# Changing a nanobody against a Methanosarcina peptidase C-terminal domain protein

The target is a peptidase C-terminal archaeal/bacterial domain-containing protein from Methanosarcina, possibly one domain of it: MTVYDSVSQGETNLHGKYVGSGLTLLAVDLNWGDSTDSLRLKIYTPSGSVLGSYYDNADGAIDGRILLNIQNSNGIEPGTWKYEVYGYRVTGTEDYTI

The starting binder is a nanobody: QVQLVESGGGLVQAGGSLRLSCAASESISSFGSMGWFRQAPGPEREFVATIARPYIITYYRNSVKGRFTISRDNAKNTVYLQMNNMKPEDTAVYYCAAGRKNSLGGLGFYDYWGQGTQVTVSS

This is the structural model for those sequences.
């Protein structure tokens, strides 16, 4: 389910995503569509471990979207995953979907 | 000392396919992330794709999504970039990179780099 929200400079929003047993692919699609603002995505597993931190891109070509595929043929940890959206460089308020 | 060696570059017609290989001198399971960058004429290498641990975490530059696929073969100590439906704008020197961290960030997250392999897409 797509969630609509917004974030300002230096602000952090947290979103939960329930993952059922048996899922082998979890797609995370953070999209703000605005190449002039930068957001950071941080992903926590249900057990509380940090999976990683992700920026729009590493090459200076900011396109306003972070799309990740998380795969495990033995299954993705079931439970509530958490997505932390941080306003890394934002003028005013930035709308996004996740 | 870690060495990364790219291969598989060359000339391809627009719409064609190439597969790049990156062979590592040590077990690739010791890296948190590996990826491909490219540099066309200009000052900056640009991100293309990454594959990271734990799980299999893949992330692609938006302009290559659906056309390029990154994968790895731990038994062969090799990471691949399958490039389909290639376009003239894909022309660049492609570099393999590896880092101990499992996060995607700027170029500084990658400690080890290959020598590069030229890919040319003609129209």
């Amino acid at each position: 389910m797509t969630v609509y929200d917004s974030v300002s400079q230096g602000e952090t929003n947290l979103h939960g995503k329930y993952v059922g047993s048996g899922l082998t692919l979890l797609a995370v699609d953070l999209n703000w569509g605005d190449s002039t603002d930068s957001l950071r995505l941080k992903i926590y597993t249900p057990s509380g471990s940090v999976l990683g931190s992700y920026y729009d891109n590493a090459d200076g070509a900011i396109d306003g979207r972070i799309l990740l595929n998380i795969q495990n043929s033995n299954g993705i940890e079931p439970g509530t995953w958490k997505y932390e959206v941080y306003g890394y460089r934002v003028t005013g308020t930035e709308d996004y979907t996740i | 000392q870690v060495q990364l060696v790219e291969s598989g570059g060359g000339l391809v017609q627009a719409g064609g396919s190439l597969r790049l290989s990156c062979a590592a001198s040590e077990s690739i399971s010791s890296f948190g992330s590996m990826g491909w960058f490219r540099q066309a004429p200009g000052p900056e290498r640009e991100f293309v794709a990454t594959i990271a641990r734990p799980y299999i975490i893949t992330y692609y530059r938006n302009s290559v999504k659906g056309r390029f696929t990154i994968s790895r073969d731990n038994a062969k100590n090799t990471v691949y970039l399958q490039m389909n439906n290639m376009k003239p704008e894909d022309t660049a020197v492609y570099y393999c990179a590896a880092g101990r961290k499992n996060s995607l960030g700027g170029l500084g997250f990658y400690d080890y780099w290959g020598q590069g392999t030229q890919v040319t897409v003609s129209s």

The site centres on target strands spanning Leu51 to Tyr55 and Arg65 to Gln71, with their adjoining loops. The nanobody's CDR2 loop pairs backbone to backbone with the second stretch, while CDR3 meets the first. Numbering is sequential along each chain and follows no antibody scheme.

All structures and binding effects here are computed, and only experiments could confirm them. Each round changes the running best, initially the starting nanobody.

## Round 1: Ile56→Thr

The binder's Ile56, in CDR2, hydrogen-bonds backbone to backbone with target Gln71. How does predicted affinity respond to Ile56→Thr?

It holds about steady, and the running best stays. Thr56 keeps the bond, which needs no particular side chain, and the similar β-branched shape probably helps. The binder's Lys65 no longer sits near the like-charged target Arg65, without evident benefit.

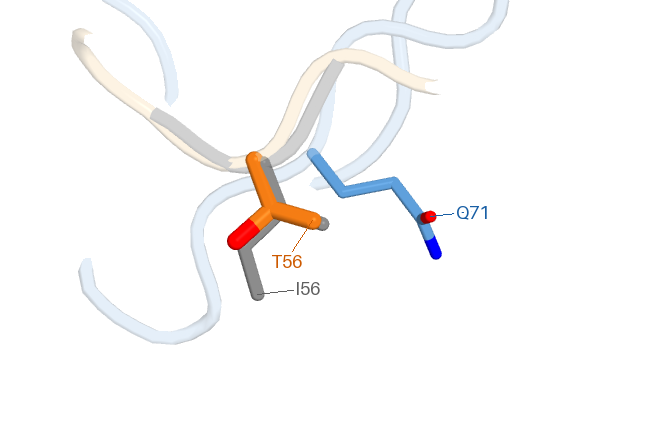
Ile56→Thr beside target Gln71, with the old side chain gray, the new one orange and target residues blue. These views use one predicted model apiece and draw its polar contacts as dashes; the description keeps to bonds found in a majority of the models.

## Round 2: Tyr55→Leu + Leu104→Ser

The binder's Tyr55, in CDR2, nestles among target Leu51, Ile70, Asn72, Ile76 and Trp81. Its Leu104, in CDR3, rests on target Tyr54. How would you characterise the impact of these changes on the modelled bound state?

It is destabilised, and the pair is dropped. No reliable placement emerges for the binder. Both side chains shrink, so lost packing is plausible, but either could be responsible.

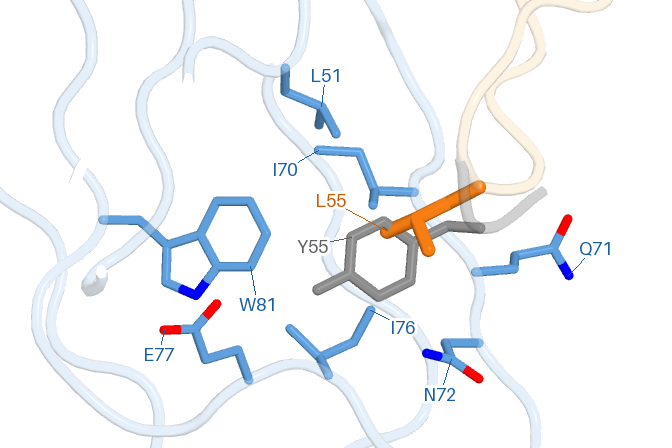
Tyr55→Leu among target Leu51, Ile70, Ile76 and Trp81.

## Round 3: Ser103→Leu + Leu104→Arg

In CDR3, Ser103 hydrogen-bonds to the backbone of target Ser53, and Leu104 lies against target Tyr54. What do Ser103→Leu + Leu104→Arg do to the predicted interaction?

They loosen it and are discarded. The binder's position becomes uncertain, so contacts offer no explanation. Added bulk beside the target strand may be awkward, though neither change is tested alone.

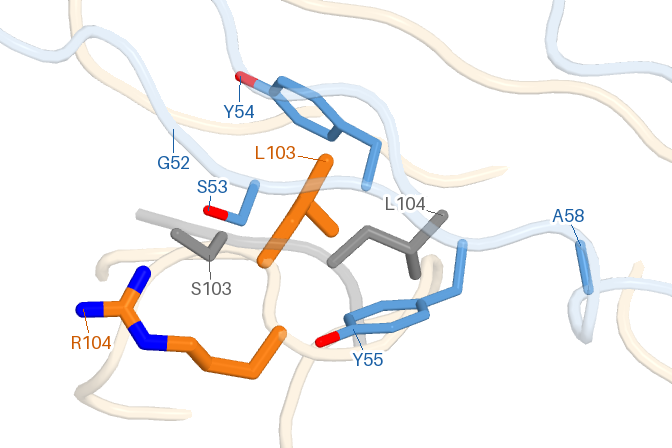
Ser103→Leu + Leu104→Arg near target Ser53, Tyr54 and Tyr55.

## Round 4: Leu104→Asn

Here only the binder's Leu104, the partner of target Tyr54, changes. Does asparagine make a better or a worse predicted binder?

A worse one, with no dependable bound arrangement, so leucine stays. Asparagine carries its polar amide close to the backbone and may offer too little hydrocarbon to the target's ring.

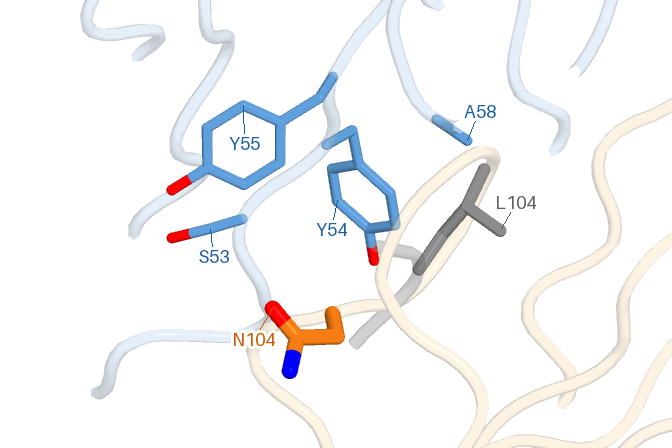
Leu104→Asn near target Ser53, Tyr54 and Tyr55.

## Round 5: Tyr55→Val + Ile57→Pro + Leu104→Tyr

The binder's Tyr55 and Ile57 both touch target Leu51 and Ile70, while its Leu104 meets target Tyr54. Is predicted binding up, down or flat after these changes?

Sharply down, and none is kept. The model cannot place the binder with confidence. Valine removes a ring, proline constrains the backbone and tyrosine adds bulk, but their effects cannot be separated here.

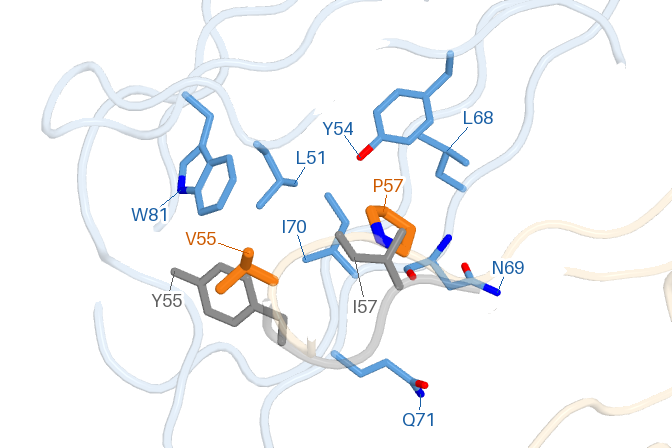
Tyr55→Val + Ile57→Pro, laid onto the earlier design's pose, near target Leu51, Ile70 and Trp81.

## Round 6: Tyr55→Asn

The binder's Tyr55 occupies the largely hydrophobic patch around target Ile70, Ile76 and Trp81. What is Tyr55→Asn likely to do to binding?

It is predicted to diminish it greatly, leaving no convincing complex, and tyrosine stays. This single change shows that the position matters. A small amide presumably cannot cover the nonpolar surface as the ring does.

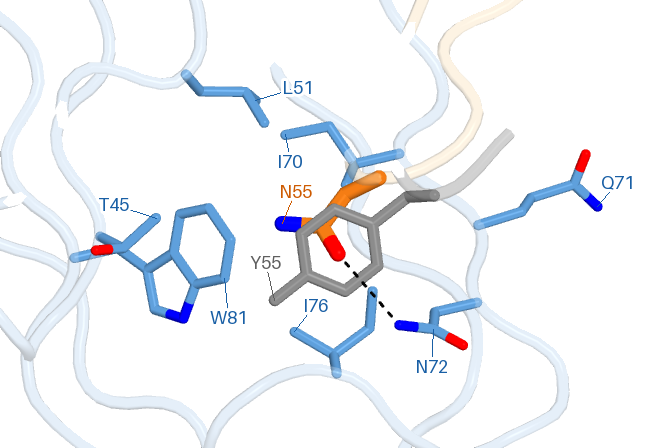
Tyr55→Asn among target Leu51, Ile70, Ile76 and Trp81.

## Round 7: Tyr55→Leu + Thr58→Val

The binder's Tyr55 contacts that same patch, and its Thr58 pairs with the backbone of target Asn69. What change in predicted affinity follows Tyr55→Leu + Thr58→Val?

It falls steeply, the docking is unreliable, and both are dropped. Leu55 has now appeared in two weaker designs, hinting that hydrophobicity cannot substitute for the ring. Losing the Thr58 hydroxyl may also contribute.

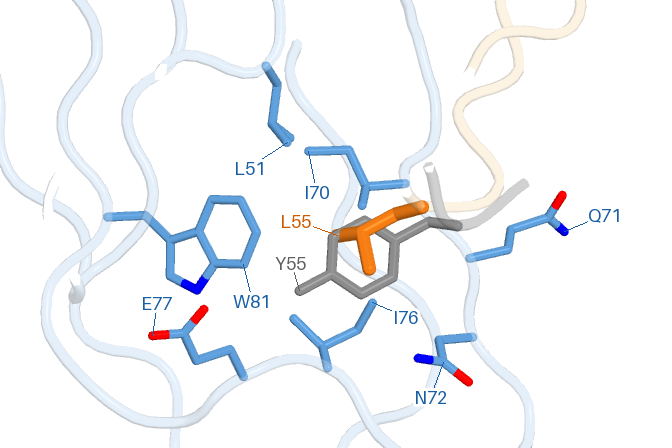
Tyr55→Leu beside target Leu51, Ile70, Asn72 and Trp81.

## Round 8: Ile56→Tyr + Tyr59→Ile

In CDR2, Ile56 pairs with target Gln71, and Tyr59 lies across target Ile66, Leu67 and Leu68. How do these changes affect the modelled bound state?

It is strongly destabilised, with no trustworthy placement, so neither carries forward. Isoleucine may lack the reach needed at position 59, or a ring may fit poorly at 56.

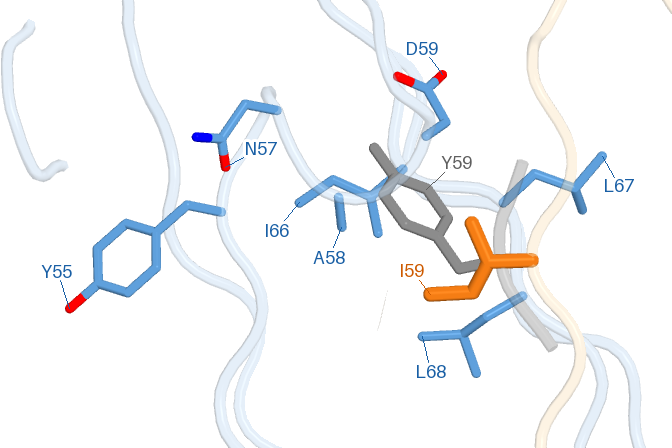
Tyr59→Ile near target Ile66, Leu67 and Leu68.

## Round 9: Ile57→Pro

The binder's Ile57 presses on target Leu51 and Ile70, between the residues that pair with the target's backbone. What does proline do to the predicted interaction?

It loosens it severely and is rejected. No clear binding arrangement remains. Proline probably distorts the paired strand while giving up isoleucine's packing, and this change alone could account for round 5.

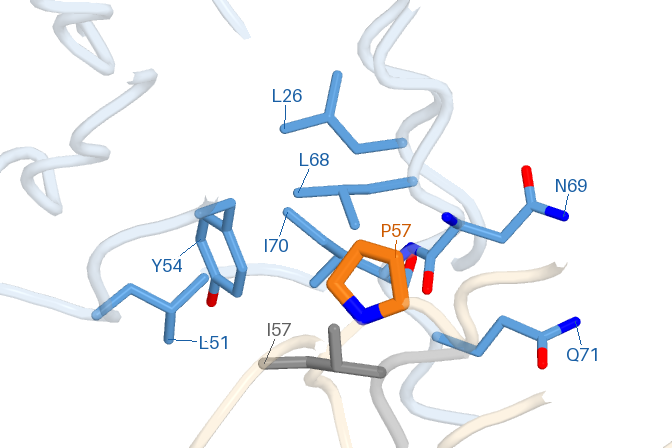
Ile57→Pro, laid onto the earlier design's pose, near target Leu51, Leu68 and Ile70.

## Round 10: Tyr55→Arg

The binder's Tyr55 sits against target Leu51, Ile76, Trp81 and their neighbours. Is the predicted binder better or worse with arginine there?

Much worse, and without a credible bound position, so tyrosine remains. Arginine is large, but its flexible, charged side chain seems a poor match for a mostly nonpolar patch.

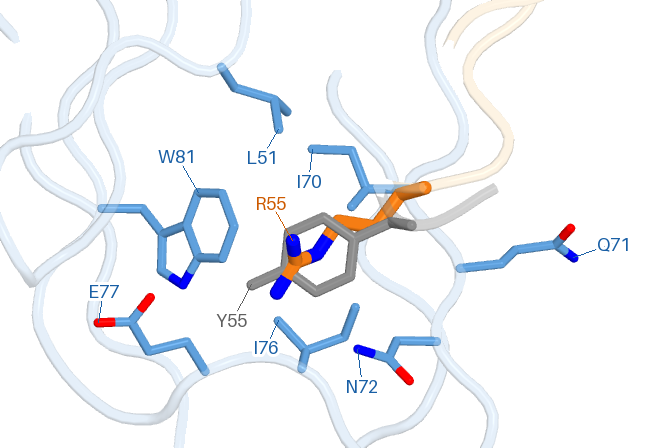
Tyr55→Arg among target Leu51, Ile70, Ile76 and Trp81.

## Round 11: Ile56→Thr + Tyr59→Arg + Leu107→Arg

The binder's Ile56 pairs with target Gln71, its Tyr59 covers target Ile66 to Leu68, and its Leu107, in CDR3, has no lasting target contact. Up, down or flat: where does predicted binding go?

Up, and all three changes enter the running best. Thr56 keeps its backbone bond and also leans on target Gln71. Arg59 lies along target Ile66 and Leu68, hydrogen-bonds to the backbones of target Tyr55 and Arg65, and forms a salt bridge with target Asp56. Arg107 meets target Asp59 through packing, a salt bridge and a backbone hydrogen bond.

Since Thr56 alone is neutral, the arginines probably help by complementing this acidic loop, though their shares are unknown.

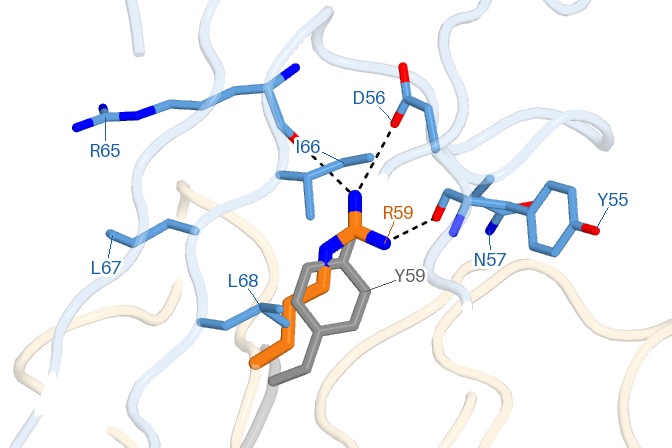
Tyr59→Arg near target Tyr55, Asp56, Arg65, Ile66 and Leu68.

## Round 12: Leu104→Gln

The binder's Leu104 rests on target Tyr54 and now also pairs with the backbone of target Tyr55. What is glutamine likely to do to binding?

It is predicted to enhance it, and Gln104 joins the running best. It keeps both contacts and adds backbone pairing with target Ser53, although the backbone-involving bonds from Arg59 to target Arg65 and from Arg107 to target Asp59 lapse. Glutamine's extra methylene may preserve packing that asparagine cannot, but round 4 also lacks the changes from round 11.

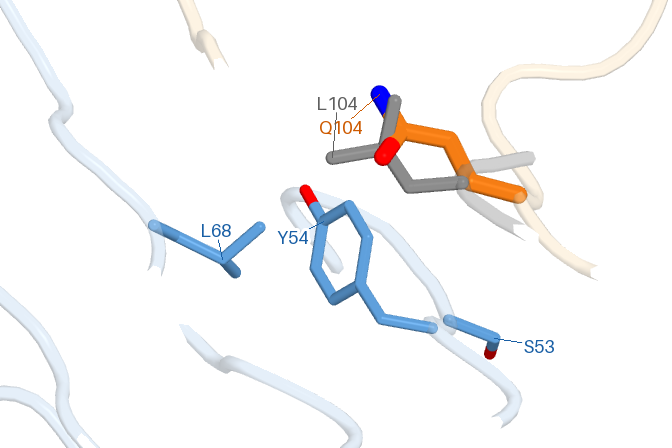
Leu104→Gln near target Ser53, Tyr54 and Leu68.

## Round 13: Thr56→Asp + Ile57→Val + Ser103→His

The binder's Thr56 pairs with target Gln71, Ile57 touches target Leu51, Leu68 and Ile70, and Ser103 sits against target Ser53. How does predicted affinity respond to these changes?

It falls, and they are discarded. Asp56 retains the backbone bond, Val57 keeps its partners and adds target Tyr54, and His103 only grazes target Ser53. The binder's Phe47 also gains contact with target Ala58 and Asp59. These contacts do not clearly explain the decline.

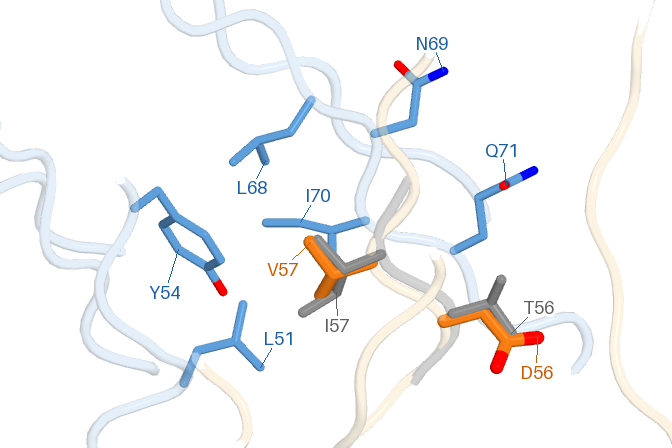
Thr56→Asp + Ile57→Val near target Leu51, Tyr54, Ile70 and Gln71.

## Round 14: Ile57→Tyr + Gly106→His

The binder's Ile57 fits against target Leu51, Leu68 and Ile70, while Gly106, in CDR3, brushes target Asn57 and Ala58. What is the impact of these changes on the modelled bound state?

It is greatly destabilised, and neither is kept. The binder has no well-defined position. Either ring could crowd its surroundings, and histidine also removes glycine's backbone freedom.

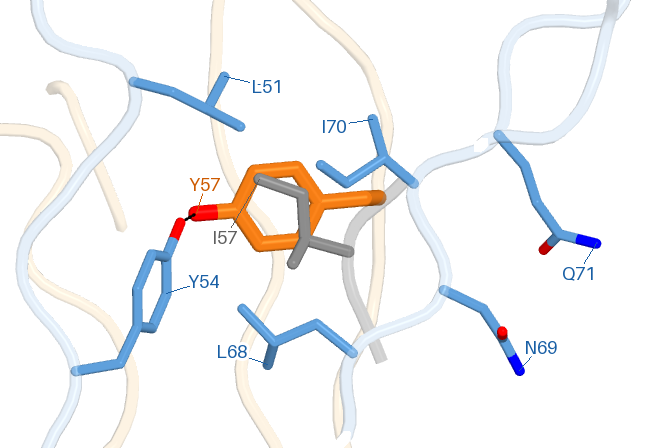
Ile57→Tyr near target Leu51, Leu68 and Ile70.

## Round 15: Gly106→Leu + Arg107→Tyr

The binder's Gly106 skims target Asn57 and Ala58, and Arg107 forms a salt bridge with target Asp59. What do Gly106→Leu + Arg107→Tyr do to the predicted interaction?

They loosen it and are dropped. Leu106 gains contact with target Asn57, but Tyr107 finds no stable partner. The binder's Ser103 and Phe109 lose their packing with target Ser53 and Tyr55, respectively. The missing salt bridge, a shifted CDR3, or both may be responsible.

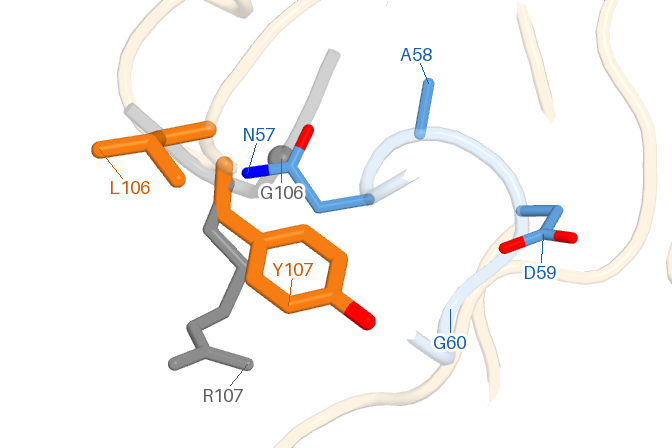
Gly106→Leu + Arg107→Tyr beside target Asn57, Ala58 and Asp59.

## Round 16: Ile57→Trp

This time the binder's Ile57, bordered by target Leu51, Leu68 and Ile70, changes alone. Does tryptophan make a better or a worse predicted binder?

A far worse one, which the model cannot dock reliably, so isoleucine stays. The indole is probably too large to fit without disturbing the paired backbones, consistent with the tyrosine variant in round 14.

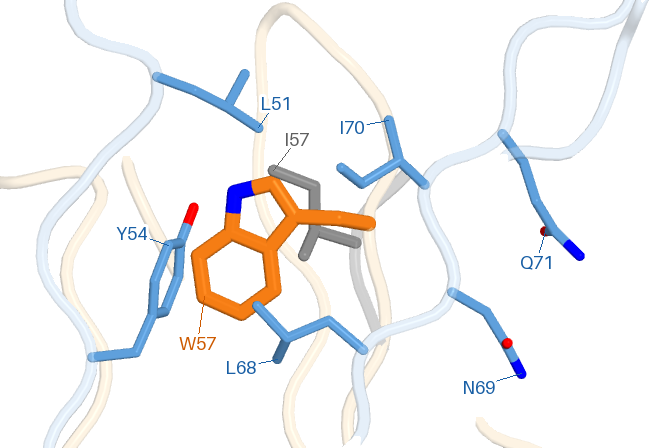
Ile57→Trp near target Leu51, Tyr54, Leu68 and Ile70.

## Round 17: Thr58→Leu + Asn102→Leu + Phe109→Val

The binder's Thr58 pairs with target Asn69. In CDR3, Asn102 lightly touches target Leu51 and Tyr54, and Phe109 rests on target Tyr55. Is predicted binding up, down or flat with these changes?

Far down, and all are rejected. Leu58 keeps the backbone bond and reaches target Gln71, but Leu102 and Val109 make no sustained contact. The binder's Ile57 loses target Leu68 and Ile70, and its Tyr55 loses a hydrogen bond to the backbone of target Glu77. Both loops appear to sit less well, despite a new bond from binder Asn62 to target Arg65. No single change can be blamed.

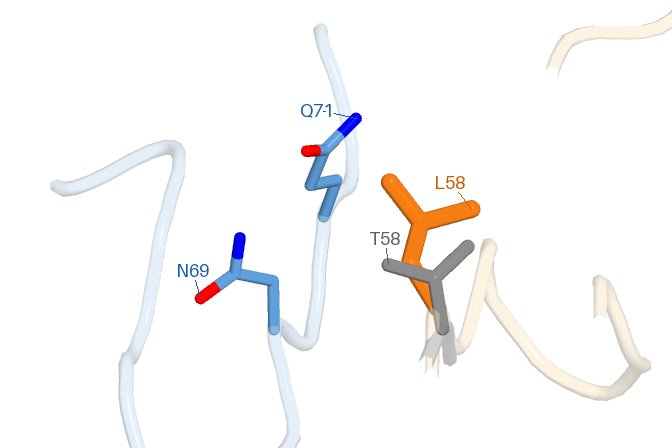
Thr58→Leu beside target Asn69 and Gln71.

## Round 18: Gly106→Tyr

The binder's Gly106 makes only glancing contact with target Asn57 and Ala58. What is tyrosine there likely to do to binding?

It is predicted to diminish it greatly, so glycine stays. Tyr106 finds no steady partner, Gln104 loses its backbone pairing with target Ser53 and Tyr55, and Ser103 leaves target Ser53. Glycine probably permits the loop shape that positions these neighbours, which would also fit rounds 14 and 15.

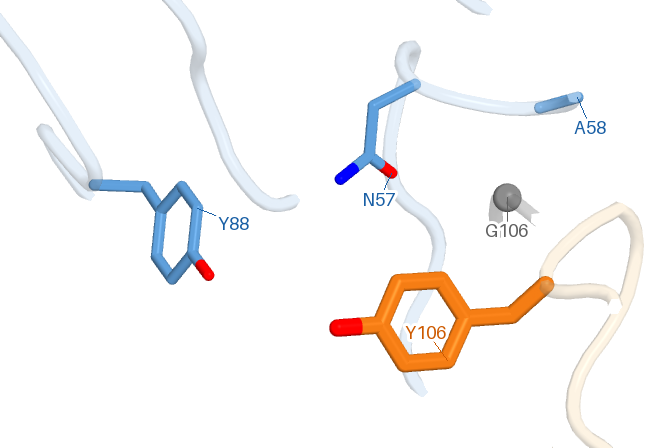
Gly106→Tyr with target Asn57, Ala58 and Tyr88.

## Round 19: Ser103→Glu + Gly108→Glu

In CDR3, Ser103 lies against target Ser53, and Gly108 has no persistent target contact. What change in predicted affinity results from Ser103→Glu + Gly108→Glu?

It rises, and both enter the running best. Glu103 only brushes target Ser53, while Glu108 hydrogen-bonds to target Asn57. The binder's Asn102 gains a bond to the backbone of target Leu51 and contact with target Gly52, and its Asn62 meets target Asp63. A better-seated CDR3 is a plausible reason, though neither glutamate is tested alone.

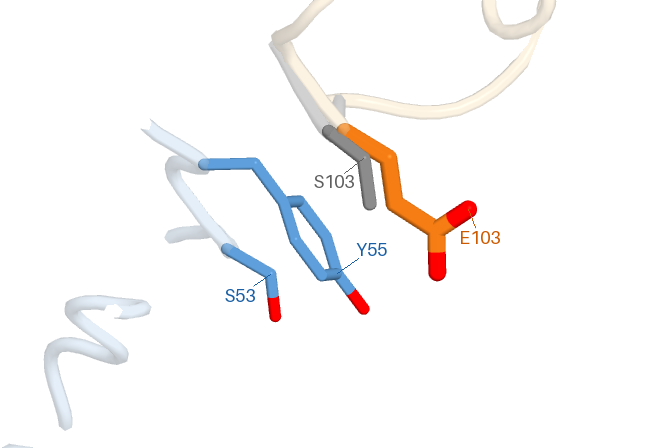
Ser103→Glu near target Ser53 and Tyr55.

## The resulting nanobody

The overall best comes from round 19: QVQLVESGGGLVQAGGSLRLSCAASESISSFGSMGWFRQAPGPEREFVATIARPYTITRYRNSVKGRFTISRDNAKNTVYLQMNNMKPEDTAVYYCAAGRKNEQGGREFYDYWGQGTQVTVSS

It carries Ile56→Thr + Tyr59→Arg + Ser103→Glu + Leu104→Gln + Leu107→Arg + Gly108→Glu. It is predicted to bind far better than the start, and its interface is modelled with confidence.

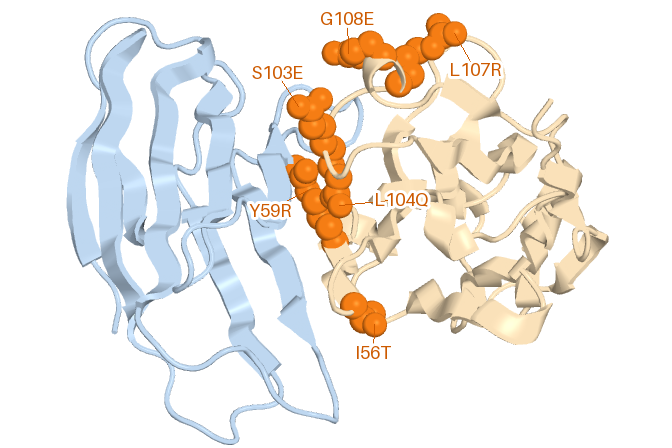
The whole final complex, with the target pale blue, the binder pale orange and side chains that differ from the start as orange spheres.

## What this target wants from a binder

In CDR2, the predictions favor tyrosine at 55 against the patch around target Ile76 and Trp81, and a compact hydrophobic isoleucine at 57. Positions 56 and 58 contribute backbone pairing, and threonine suits both. A long arginine at 59 lies along target Ile66 and Leu68 and reaches the backbone of target Tyr55.

In CDR3, they favor Asn102 and Gln104 hydrogen-bonding along target Leu51 to Tyr55, a flexible Gly106, Glu108 toward target Asn57, and the Phe109 ring on target Tyr55. Glu103, Arg107 and Glu108 are supported only in combinations. The salt bridges from round 11 are not among the final model's contacts, so charge pairing is a less certain guide.

The predictions argue against replacing the binder's Tyr55 with smaller or charged residues, putting proline or large rings at 57, using asparagine at 104, and adding bulk at 106.